Reworking an antibody Fv against a YlxR family protein, one variant at a time

Target, a YlxR family protein from Nitrospirota (possibly one domain of it): MPEHPQRTCVSCRAKKGRAELLRLVVENGRLVYDRGKVLSGRGYHVCREKQCIDVLMRGKRLKKIFKVDVEVGSLEHLKELLISEEIT
Starting binder, an antibody Fv with VH and VL chains: VH: EVQLQQSGPGLVKPSQTLSLTCAISGDSISNSFSIWNWIRQSPSRGLEWLGRTRVSSKPDNDYAVSVKSRITINPDTSKNQFSLQLNSVTPEDTAVYYCARELIERNYVDYTLRTDVWGQGTMVTVSS VL: QAVVTQPASVSGSPGQSITISCTGTSSDVGRLNYVSWYQQHPGKAPKLIIYEVSKRPSGISYRFSGSKSGNTASLTISGLQAEDEANYYCSSQEGPRSFGGGTKVTVL

In silico complex, binder last:
Amino acid sequence: MPEHPQRTCVSCRAKKGRAELLRLVVENGRLVYDRGKVLSGRGYHVCREKQCIDVLMRGKRLKKIFKVDVEVGSLEHLKELLISEEIT
Amino acid sequence: EVQLQQSGPGLVKPSQTLSLTCAISGDSISNSFSIWNWIRQSPSRGLEWLGRTRVSSKPDNDYAVSVKSRITINPDTSKNQFSLQLNSVTPEDTAVYYCARELIERNYVDYTLRTDVWGQGTMVTVSS
Amino acid sequence: QAVVTQPASVSGSPGQSITISCTGTSSDVGRLNYVSWYQQHPGKAPKLIIYEVSKRPSGISYRFSGSKSGNTASLTISGLQAEDEANYYCSSQEGPRSFGGGTKVTVL
């Protein structure tokens, strides 16, 4: 039986099980939180910790990680969504 | 209109394999916005999600931990169907089995998930 | 994964409003942002009536409404009718992956 593979947090580089990480997908220049792990495309993973999320939202890391410009509006929406999930 | 039609035997002996099929009309099994699920229901366990499959991307299949070692869900794109196999069944596997579609609807930078179409149900009894 | 708890039964008279709770633990607060509710009559498949806490699929009566406060999601049926007598299940966060134990609604 396949096991859930390890994934690397794009912010802190820690390796954790897939279920321990948030999955993000970039579509049409927009960063989307894949809360159900159901969206197609390449997944980028980040720890469920405010520190890791904040690092991700800084502009210089975005271009390195995603290789495209990400709409500022989608970053702001993502931040609000993750706050509503009470990520600690 | 999307409809799911189930088929398969209603009686299975202990230690054998339970096999069910769900035929899809009004949608394609390869639709990238549709996820295909199996769910069962018994008086002792209530509603219990078993697993899901999707043709287009990874991860393709997720299975419930409780059945992960015994379950297989297979899409069949040529017949527009998907199947459930549950190996080594016991009387605890006696339940009504449902297939269901989970629809992904996209908007701006978000999406919704809803399990909006269910098959009619198949009562499966595991008994010697 | 997320374990949610429902009352075993709720009853009301025709025309009244009733509320069914779906309670997680204190650590489940964020997961309850995605609660769905299903109605099931005897011998029938479950039917989706509310998703994402408060959204109604097309064709579902406005008498059904959903809300959430803290670690509790609620389904409210207003204007109770005999046809509302059924079992009701909540499902938290990850779509159909986790269901409550169900609540039998009786119309007196």
């Amino acid at each position: 039986m396949p096991e859930h593979p390890q994934r690397t947090c794009v912010s802190c580089r820690a390796k954790k099980g897939r279920a321990e990480l948030l999955r993000l997908v970039v579509e049409n220049g927009r960063l989307v939180y894949d809360r159900g792990k159901v969206l197609s495309g390449r997944g980028y993973h980040v720890c469920r910790e405010k520190q890791c999320i904040d690092v991700l939202m800084r502009g210089k890391r975005l271009k390195k990680i995603f290789k495209v410009d990400v709409e500022v509006g989608s970053l702001e929406h993502l931040k609000e969504l993750l706050i509503s999930e009470e990520i600690t | 209109e999307v409809q799911l039609q189930q088929s398969g035997p209603g009686l299975v002996k202990p230690s054998q394999t339970l096999s069910l099929t769900c035929a899809i009309s009004g949608d394609s099994i390869s639709n990238s916005f549709s996820i295909w699920n199996w769910i069962r229901q018994s008086p002792s366990r209530g509603l219990e999600w078993l697993g899901r499959t999707r043709v287009s991307s990874k991860p393709d299949n997720d299975y419930a931990v409780s059945v992960k070692s015994r379950i297989t869900i297979n899409p069949d794109t040529s017949k527009n169907q998907f199947s459930l196999q549950l190996n080594s069944v016991t009387p605890e596997d006696t339940a009504v089995y449902y297939c269901a579609r989970e629809l992904i609807e996209r908007n701006y930078v978000d999406y919704t998930l809803r399990t909006d179409v269910w098959g009619q149900g198949t009562m499966v009894t595991v008994s010697s | 994964q997320a374990v949610v708890t429902q009352p075993a039964s709720v009853s009301g008279s025709p025309g009244q409003s009733i509320t069914i709770s779906c309670t997680g633990t204190s650590s489940d607060v964020g997961r309850l942002n995605y609660v769905s509710w299903y109605q099931q009559h005897p011998g029938k498949a479950p039917k989706l009536i509310i998703y994402e806490v408060s959204k109604r699929p097309s064709g579902i009566s406005y008498r059904f409404s959903g809300s959430k406060s803290g670690n509790t999601a609620s389904l409210t049926i207003s204007g109770l009718q005999a046809e509302d007598e059924a079992n009701y299940y909540c499902s938290s966060q990850e779509g159909p992956r986790s269901f409550g134990g169900g609540t039998k609604v009786t119309v007196l």

Residues are numbered sequentially along each chain as shown, not by an antibody scheme. Nobody has measured binding here: every structure, contact and outcome below comes from a structure prediction model.

The site has two parts. One is a strand and the loop after it, running from E27 to S40 of the target; the other is a helix that includes S74, H77, L81, E85 and E86. Small hydrophobic patches (V32, V38, L39, L81) sit among many charged residues. In the starting model, CDR-H3 of VH does most of the work. Its Y111 lies over the loop, V109 rests against S74 and H77, R106 pairs with E27, and D110 pairs with R35. From VL, Y34 and E52 also reach R35. Each variant below is compared with the best design so far, which at first is the starting binder.

1. Binding is evaluated for VH S57H + Y111W, which is predicted to hurt it, so the starting binder remains the best design so far. S57, in CDR-H2, makes only slight contact with target S40. Y111, in CDR-H3, does far more: it packs across V32, D34, R35, V38 and L39, and its side chain hydrogen-bonds to D34 and to the backbone of R35 and G36. The model places neither new side chain with confidence. Tryptophan is bulkier and lacks tyrosine's hydroxyl, which may be why it is a poor stand-in, though S57H could contribute.

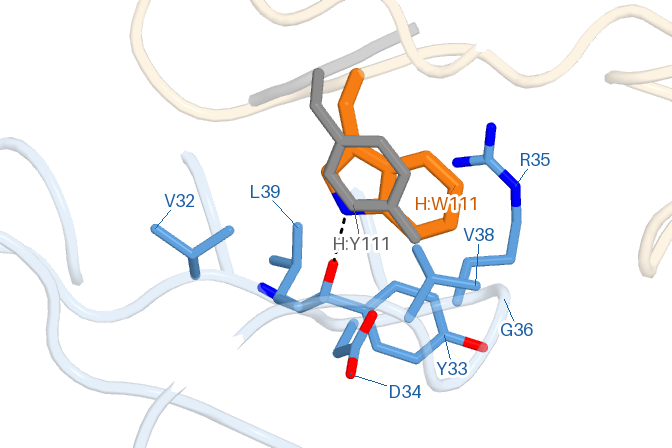
Close-up of VH Y111W, with the old side chain in gray, the new one in orange and target residues, including D34, R35, G36 and V38, in blue. Dashes in these pictures mark polar contacts in a single prediction; only those that persist from model to model count as bonds in the text.

2. Flagging VH S57V + R106Y: probably tighter than the best design so far, by prediction, and therefore the new best. V57 finds no steady target contact. At 106, in CDR-H3, arginine's salt bridge with E27 gives way to a tyrosine that packs on E27 and L39. Nearby, Y108 gains packing on S74 and H77 and a backbone hydrogen bond to R30. Salt bridges from VH D62 to R18 and from VL E52 to R35 disappear, so the gain is not a matter of adding charge pairs. An aromatic ring can cover L39 in a way that may repay the lost pairing, but the two substitutions are not separated.

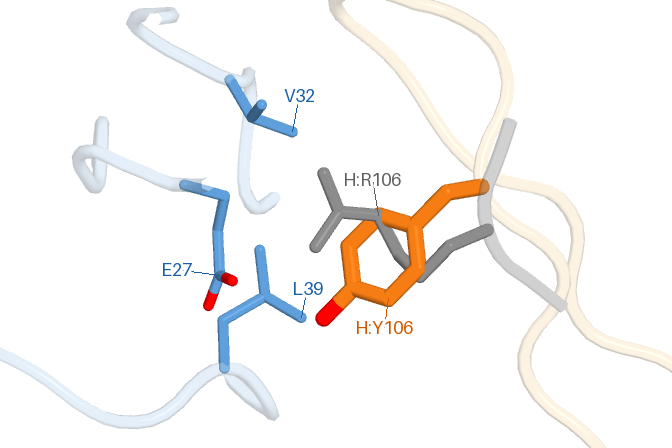
Close-up of VH R106Y beside target residues E27, V32 and L39.

3. Swapped into the best design so far, VH L113F + VL E94P is predicted to impair binding to the target severely, and the pair is dropped. L113, near the end of CDR-H3, has no steady target contact in the current model. E94, in CDR-L3, sits close to E86 of the target, two negative charges side by side. Removing one of them might look helpful, yet neither replacement settles into a reliable position. The contacts do not explain so large a loss, or say which substitution causes it.

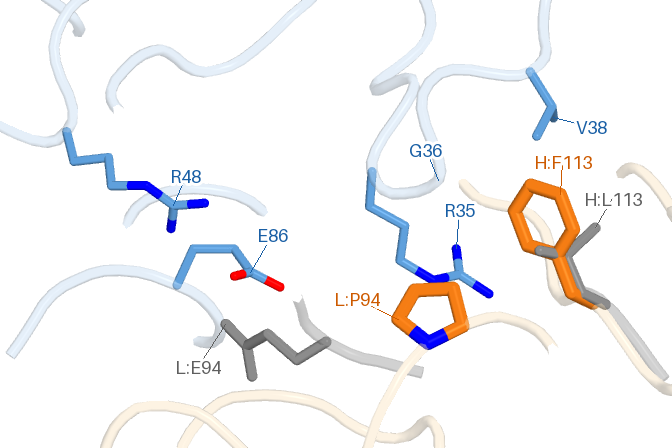
Close-up of VH L113F and VL E94P, laid onto the earlier design's pose, near target residues R35, G36, V38, R48 and E86.

4. Once the VH Y111D variant is considered, binding of the binder to the target is expected to decrease greatly relative to the best design so far, which stands. This substitution is alone, so the effect belongs to position 111. Tyrosine there packs on D34, V38 and L39, and its side chain hydrogen-bonds to D34 and to the backbone of R35 and G36. The aspartate has no confident placement. A likely reason is that it loses the ring and brings a negative charge towards D34, which is already negative.

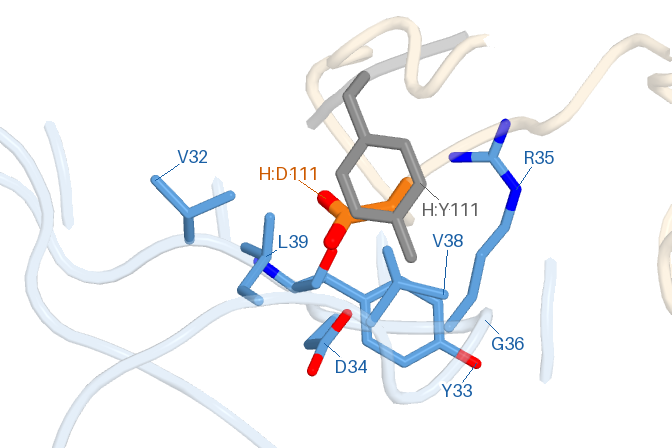
Close-up of VH Y111D, laid onto the earlier design's pose, with target residues including D34, R35, V38 and L39.

5. VH I35L + V109G vs. the best design so far (predicted binding): a large advantage to the best design so far, which is kept. I35, in CDR-H1, packs on V38. V109, in CDR-H3, packs on S74, H77 and L78 of the helix, while its backbone hydrogen-bonds with that of Y33. Neither new residue is placed confidently. Leucine is about as large and greasy as isoleucine, whereas glycine has no side chain to lay against the helix. That makes V109G the likelier culprit, but this variant cannot prove it.

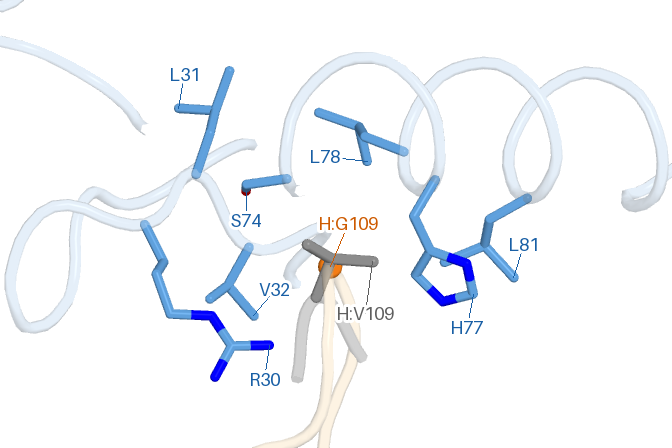
Close-up of VH V109G near target residues including Y33's neighbor V32, and S74, H77 and L78.

6. Following VL G30R + Y34W, the target is expected to be bound better than by the best design so far, and both substitutions are carried forward. Both lie in CDR-L1. G30 touches nothing steadily. R30 packs on R48 and E86, and its side chain hydrogen-bonds to T88 and to the backbone of E86. At 34, packing on R35 widens to include G36. Arginine's positive charge probably suits E86, despite the like charge of R48 nearby, and tryptophan offers a broader surface than tyrosine. The two contributions are not separated.

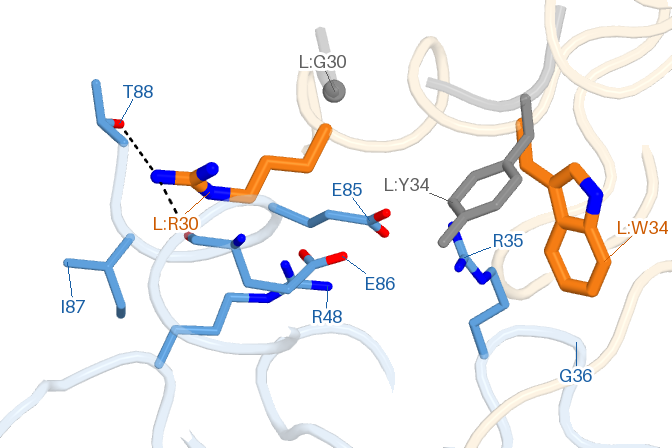
Close-up of VL G30R and Y34W near target residues including R35, G36, R48 and E86.

7. Binding is evaluated for VH Y108G + V109I, which is predicted to hurt it badly, so the best design so far is unchanged. Y108, in CDR-H3, packs on R30, S74 and H77 and hydrogen-bonds to E71; G108 keeps no steady contact. I109 leaves S74, H77 and L78 and packs on R30 instead. The whole pose shifts, and D110 loses its salt bridge with R35. New contacts from R54 and I104 to V38 do not make up for this. The missing tyrosine side chain is a plausible cause, with V109I a possible partner in it.

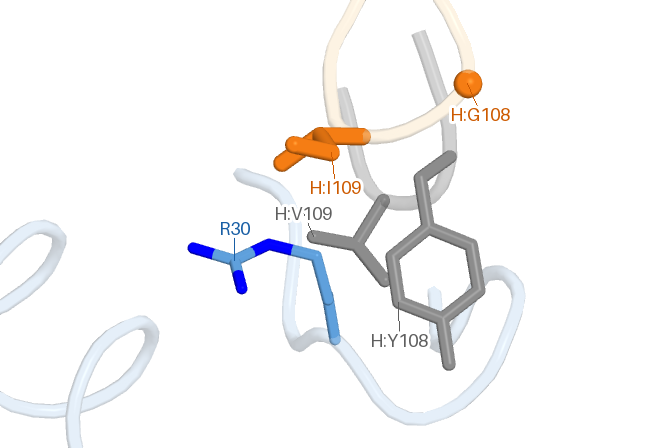
Close-up of VH Y108G and V109I, with the old binder laid onto the new pose, near target residue R30.

8. Flagging VH Y106T + VL R30Q: probably much looser than the best design so far, by prediction, and not adopted. Y106 packs on E27 and L39, and R30 is the CDR-L1 arginine lying on R48 and E86. Neither threonine nor glutamine gets a confident position. Threonine is much smaller than tyrosine, and glutamine is neutral where arginine carries a charge beside E86. Either loss could matter, and the pair leaves them entangled.

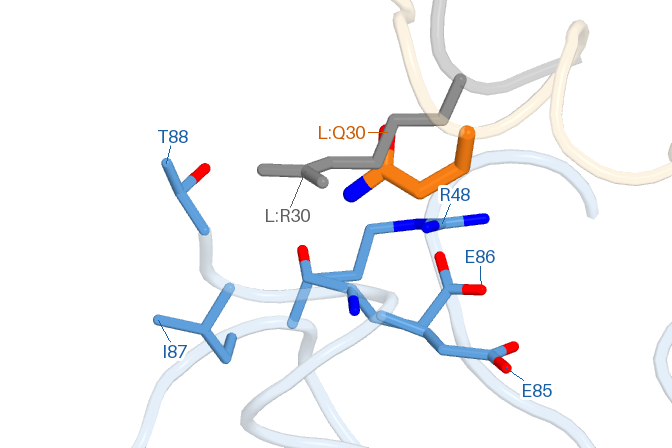
Close-up of VL R30Q, laid onto the earlier design's pose, near target residues R48, E85, E86, I87 and T88.

9. Swapped into the best design so far, VH D110E + VL R30Y is predicted to impair binding to the target severely, and neither is kept. E110 repeats what D110 does: a salt bridge with R35, packing on L81, and an uneasy closeness to E85. Y30 behaves differently, leaving E86 for A19 and E20 while still packing on R48. Losing the positive charge near E86 may be part of the story. Even so, the contacts do not account for a drop this large, and the longer side chain at 110 cannot be cleared of blame.

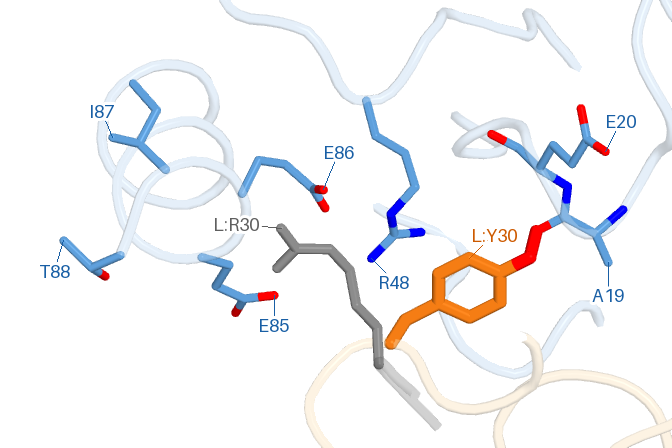
Close-up of VL R30Y near target residues including A19, E20, R48 and E86.

10. Once the VH Y106M variant is considered, binding of the binder to the target is expected to increase relative to the best design so far, so M106 is carried forward. Here a single substitution carries the effect. Tyrosine's packing on E27 and L39 becomes methionine's packing on E27 and V32. Elsewhere, I104 and R54 regain contact with V38, and the backbone of Y111 hydrogen-bonds to R35; VL W34 gives up G36. Methionine's slim, flexible, hydrophobic chain probably suits V32.

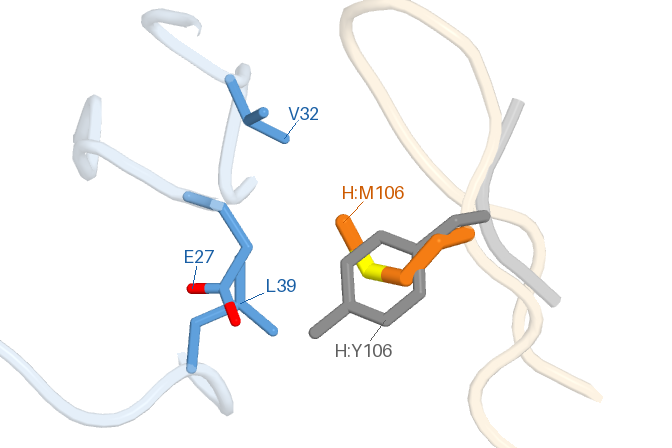
Close-up of VH Y106M beside target residues E27, V32 and L39.

11. VH E105I + M106Y vs. the best design so far (predicted binding): advantage to the best design so far, which stays in place. Position 105 has no steady target contact with either residue. Y106 returns to E27 and L39, giving up V32, and I104 loses its packing on V38. VL W34 regains G36, without rescuing the variant. The simplest reading is that the bulkier, more polar tyrosine fits less well than methionine, although E105I could act indirectly.

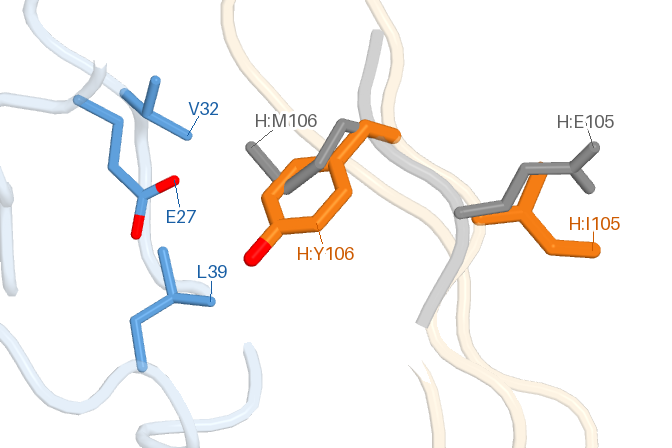
Close-up of VH E105I and M106Y near target residues E27, V32 and L39.

12. Following VH I104T + Y108M, the target is expected to be bound much worse than by the best design so far, and the pair is discarded. I104, in CDR-H3, packs on V38. Y108 packs on R30, S74 and H77, hydrogen-bonds to E71, and makes a backbone hydrogen bond to R30. Neither replacement is confidently placed. Threonine is smaller and more polar than isoleucine, and methionine has neither tyrosine's ring nor its hydroxyl. Which loss weighs more is left open.

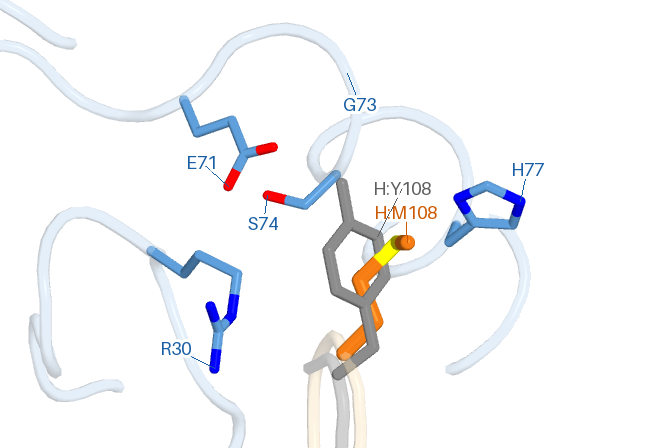
Close-up of VH Y108M near target residues R30, E71, G73, S74 and H77.

13. Binding is evaluated for VH M106Y + VL P96T, which is predicted to hurt it, so M106 stays. P96, in CDR-L3, has no steady target contact, and nor does T96. Y106 packs on E27 and L39 and this time also hydrogen-bonds to E27, while I104 again lets go of V38. The extra hydrogen bond evidently does not compensate in the model. Hydrophobic contact with V32 may be worth more here than a polar contact with E27.

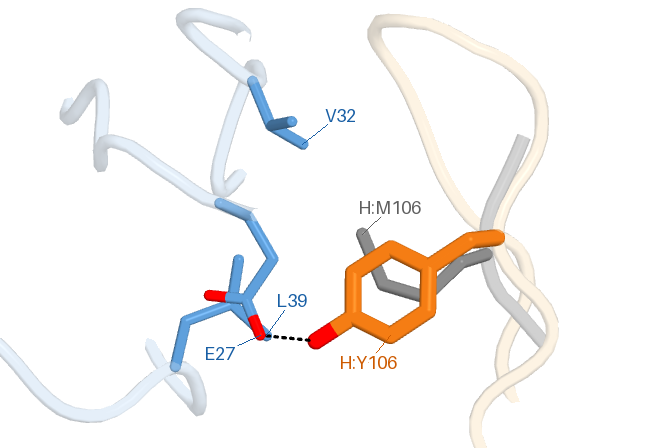
Close-up of VH M106Y beside target residues E27, V32 and L39.

14. Flagging VH S56D + D110P: probably much looser than the best design so far, by prediction, which therefore remains. S56, in CDR-H2, hydrogen-bonds to S40. D110, in CDR-H3, packs on L81 with E85 close by. Neither new side chain has a confident position. Proline restricts the backbone, which could disturb a loop on which so many contacts depend, but S56D may share the blame.

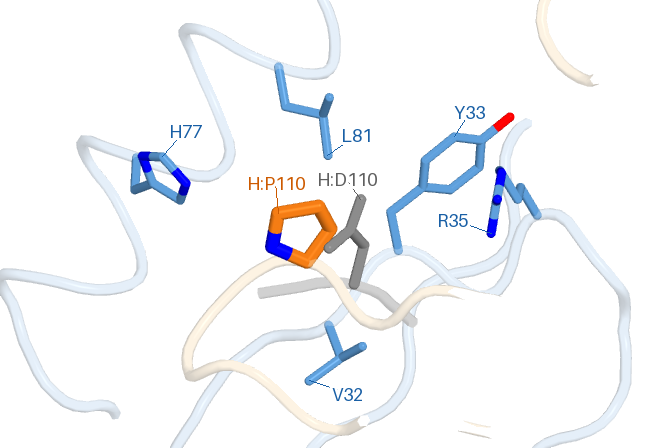
Close-up of VH D110P near target residues including R35, H77 and L81.

15. Swapped into the best design so far, VH D110F + VL R30L is predicted to impair binding to the target severely, and both are rejected. F110 still packs on L81 and no longer sets a negative charge beside E85, so its own contacts do not explain the loss. L30 touches nothing steadily, where R30 packs on R48 and E86. The Y111 backbone hydrogen bond to R35 and the VL E52 salt bridge with R35 also vanish. Losing arginine's charge near E86 is one plausible factor.

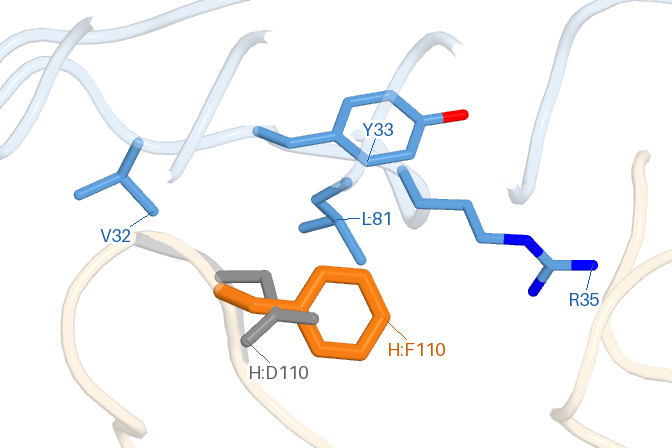
Close-up of VH D110F near target residues V32, Y33, R35 and L81.

16. Once the VL S54N variant is considered, binding of the binder to the target is expected to stay level with the best design so far, which is retained. Position 54 lies in CDR-L2, and neither serine nor asparagine makes a steady target contact. Exchanging one small polar residue for another, away from the target, would be expected to change little.

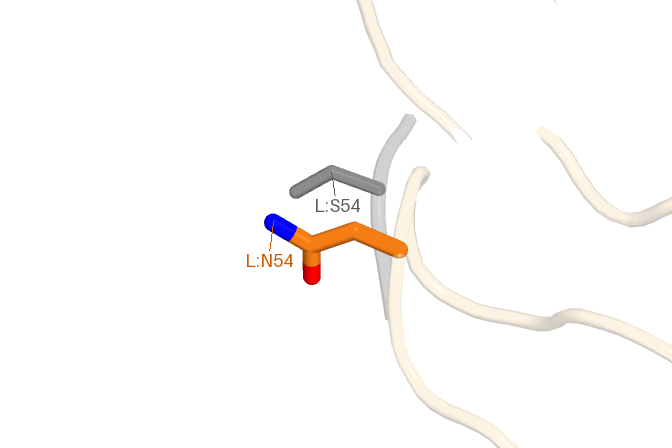
Close-up of VL S54N, with no target residue close enough to be drawn.

17. VH V109D + VL W34Y vs. the best design so far (predicted binding): a large advantage to the best design so far, which is kept. V109 packs on S74, H77 and L78, and W34 packs on R35. Neither replacement is placed with confidence. A charged aspartate is poorly suited to a spot beside L78, which probably matters, while W34Y also gives up aromatic surface over R35. The variant does not divide the loss between them.

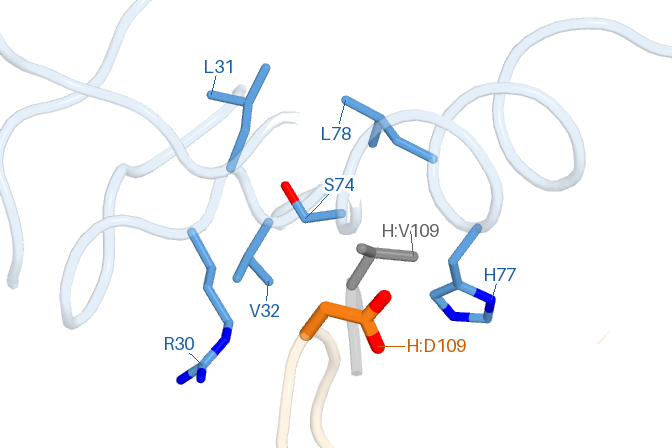
Close-up of VH V109D near target residues including V32, S74, H77 and L78.

18. Following VH P59I, the target is expected to be bound about as well as by the best design so far, which is left unchanged. Position 59, in CDR-H2, has no steady target contact before or after. Around it, D60 gains a hydrogen bond to S40 and D62 a salt bridge with R18, while I104 loses V38 and VL R30 loses its hydrogen bond to the backbone of E86. These gains and losses may roughly cancel.

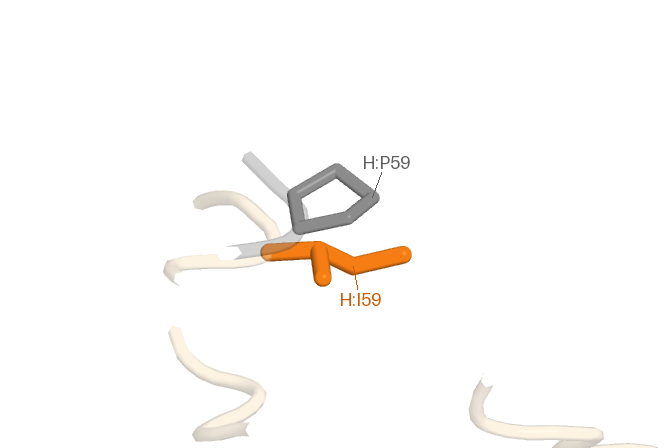
Close-up of VH P59I, with no target residue close enough to be drawn.

The overall best is the design that took in M106. It differs from the starting binder by VH S57V and R106M and VL G30R and Y34W, and is predicted to bind far better than that binder.

Final binder, VH and VL: VH: EVQLQQSGPGLVKPSQTLSLTCAISGDSISNSFSIWNWIRQSPSRGLEWLGRTRVSVKPDNDYAVSVKSRITINPDTSKNQFSLQLNSVTPEDTAVYYCARELIEMNYVDYTLRTDVWGQGTMVTVSS VL: QAVVTQPASVSGSPGQSITISCTGTSSDVRRLNWVSWYQQHPGKAPKLIIYEVSKRPSGISYRFSGSKSGNTASLTISGLQAEDEANYYCSSQEGPRSFGGGTKVTVL

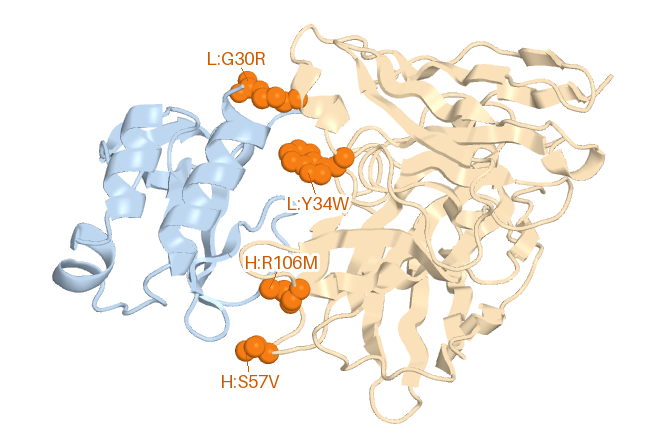
The whole final complex, with the target in pale blue, the binder in pale orange and the side chains that differ from the start as orange spheres.

What this target wants from a binder

The predictions favor a CDR-H3 that fills the groove between the target's strand-loop segment and its helix. Position 111 has the clearest demand: a tyrosine, whose ring covers V38 and L39 while its side chain hydrogen-bonds around D34 to G36. Aspartate alone is heavily penalized there, and tryptophan also fared worse, though with a partner. Position 106 favors methionine against E27 and V32. It beats tyrosine in a direct exchange, and both variants that restore tyrosine lose ground.

Other lessons carry more doubt, because the substitutions came in pairs. Position 108 seems to want tyrosine, for R30, S74, H77 and E71. Position 109 seems to want valine, since glycine, isoleucine and aspartate all appeared in much weaker variants. Aspartate at 110 is best left alone, even though its contacts do not show why. I35 and I104 offer hydrophobic cover for V38, and their replacements appeared only in losing pairs.

On VL, the model favors arginine at 30, near E86, and tryptophan at 34, over R35. Neutral residues at 30 always accompanied weaker predictions, but never in isolation.

What to avoid, then, is shrinking or charging the CDR-H3 side chains that meet the target, or trading hydrophobic fit for one more polar contact. Positions without steady contact, such as VL 54 and VH 59, appear tolerant of the single changes tried, and offer little to gain.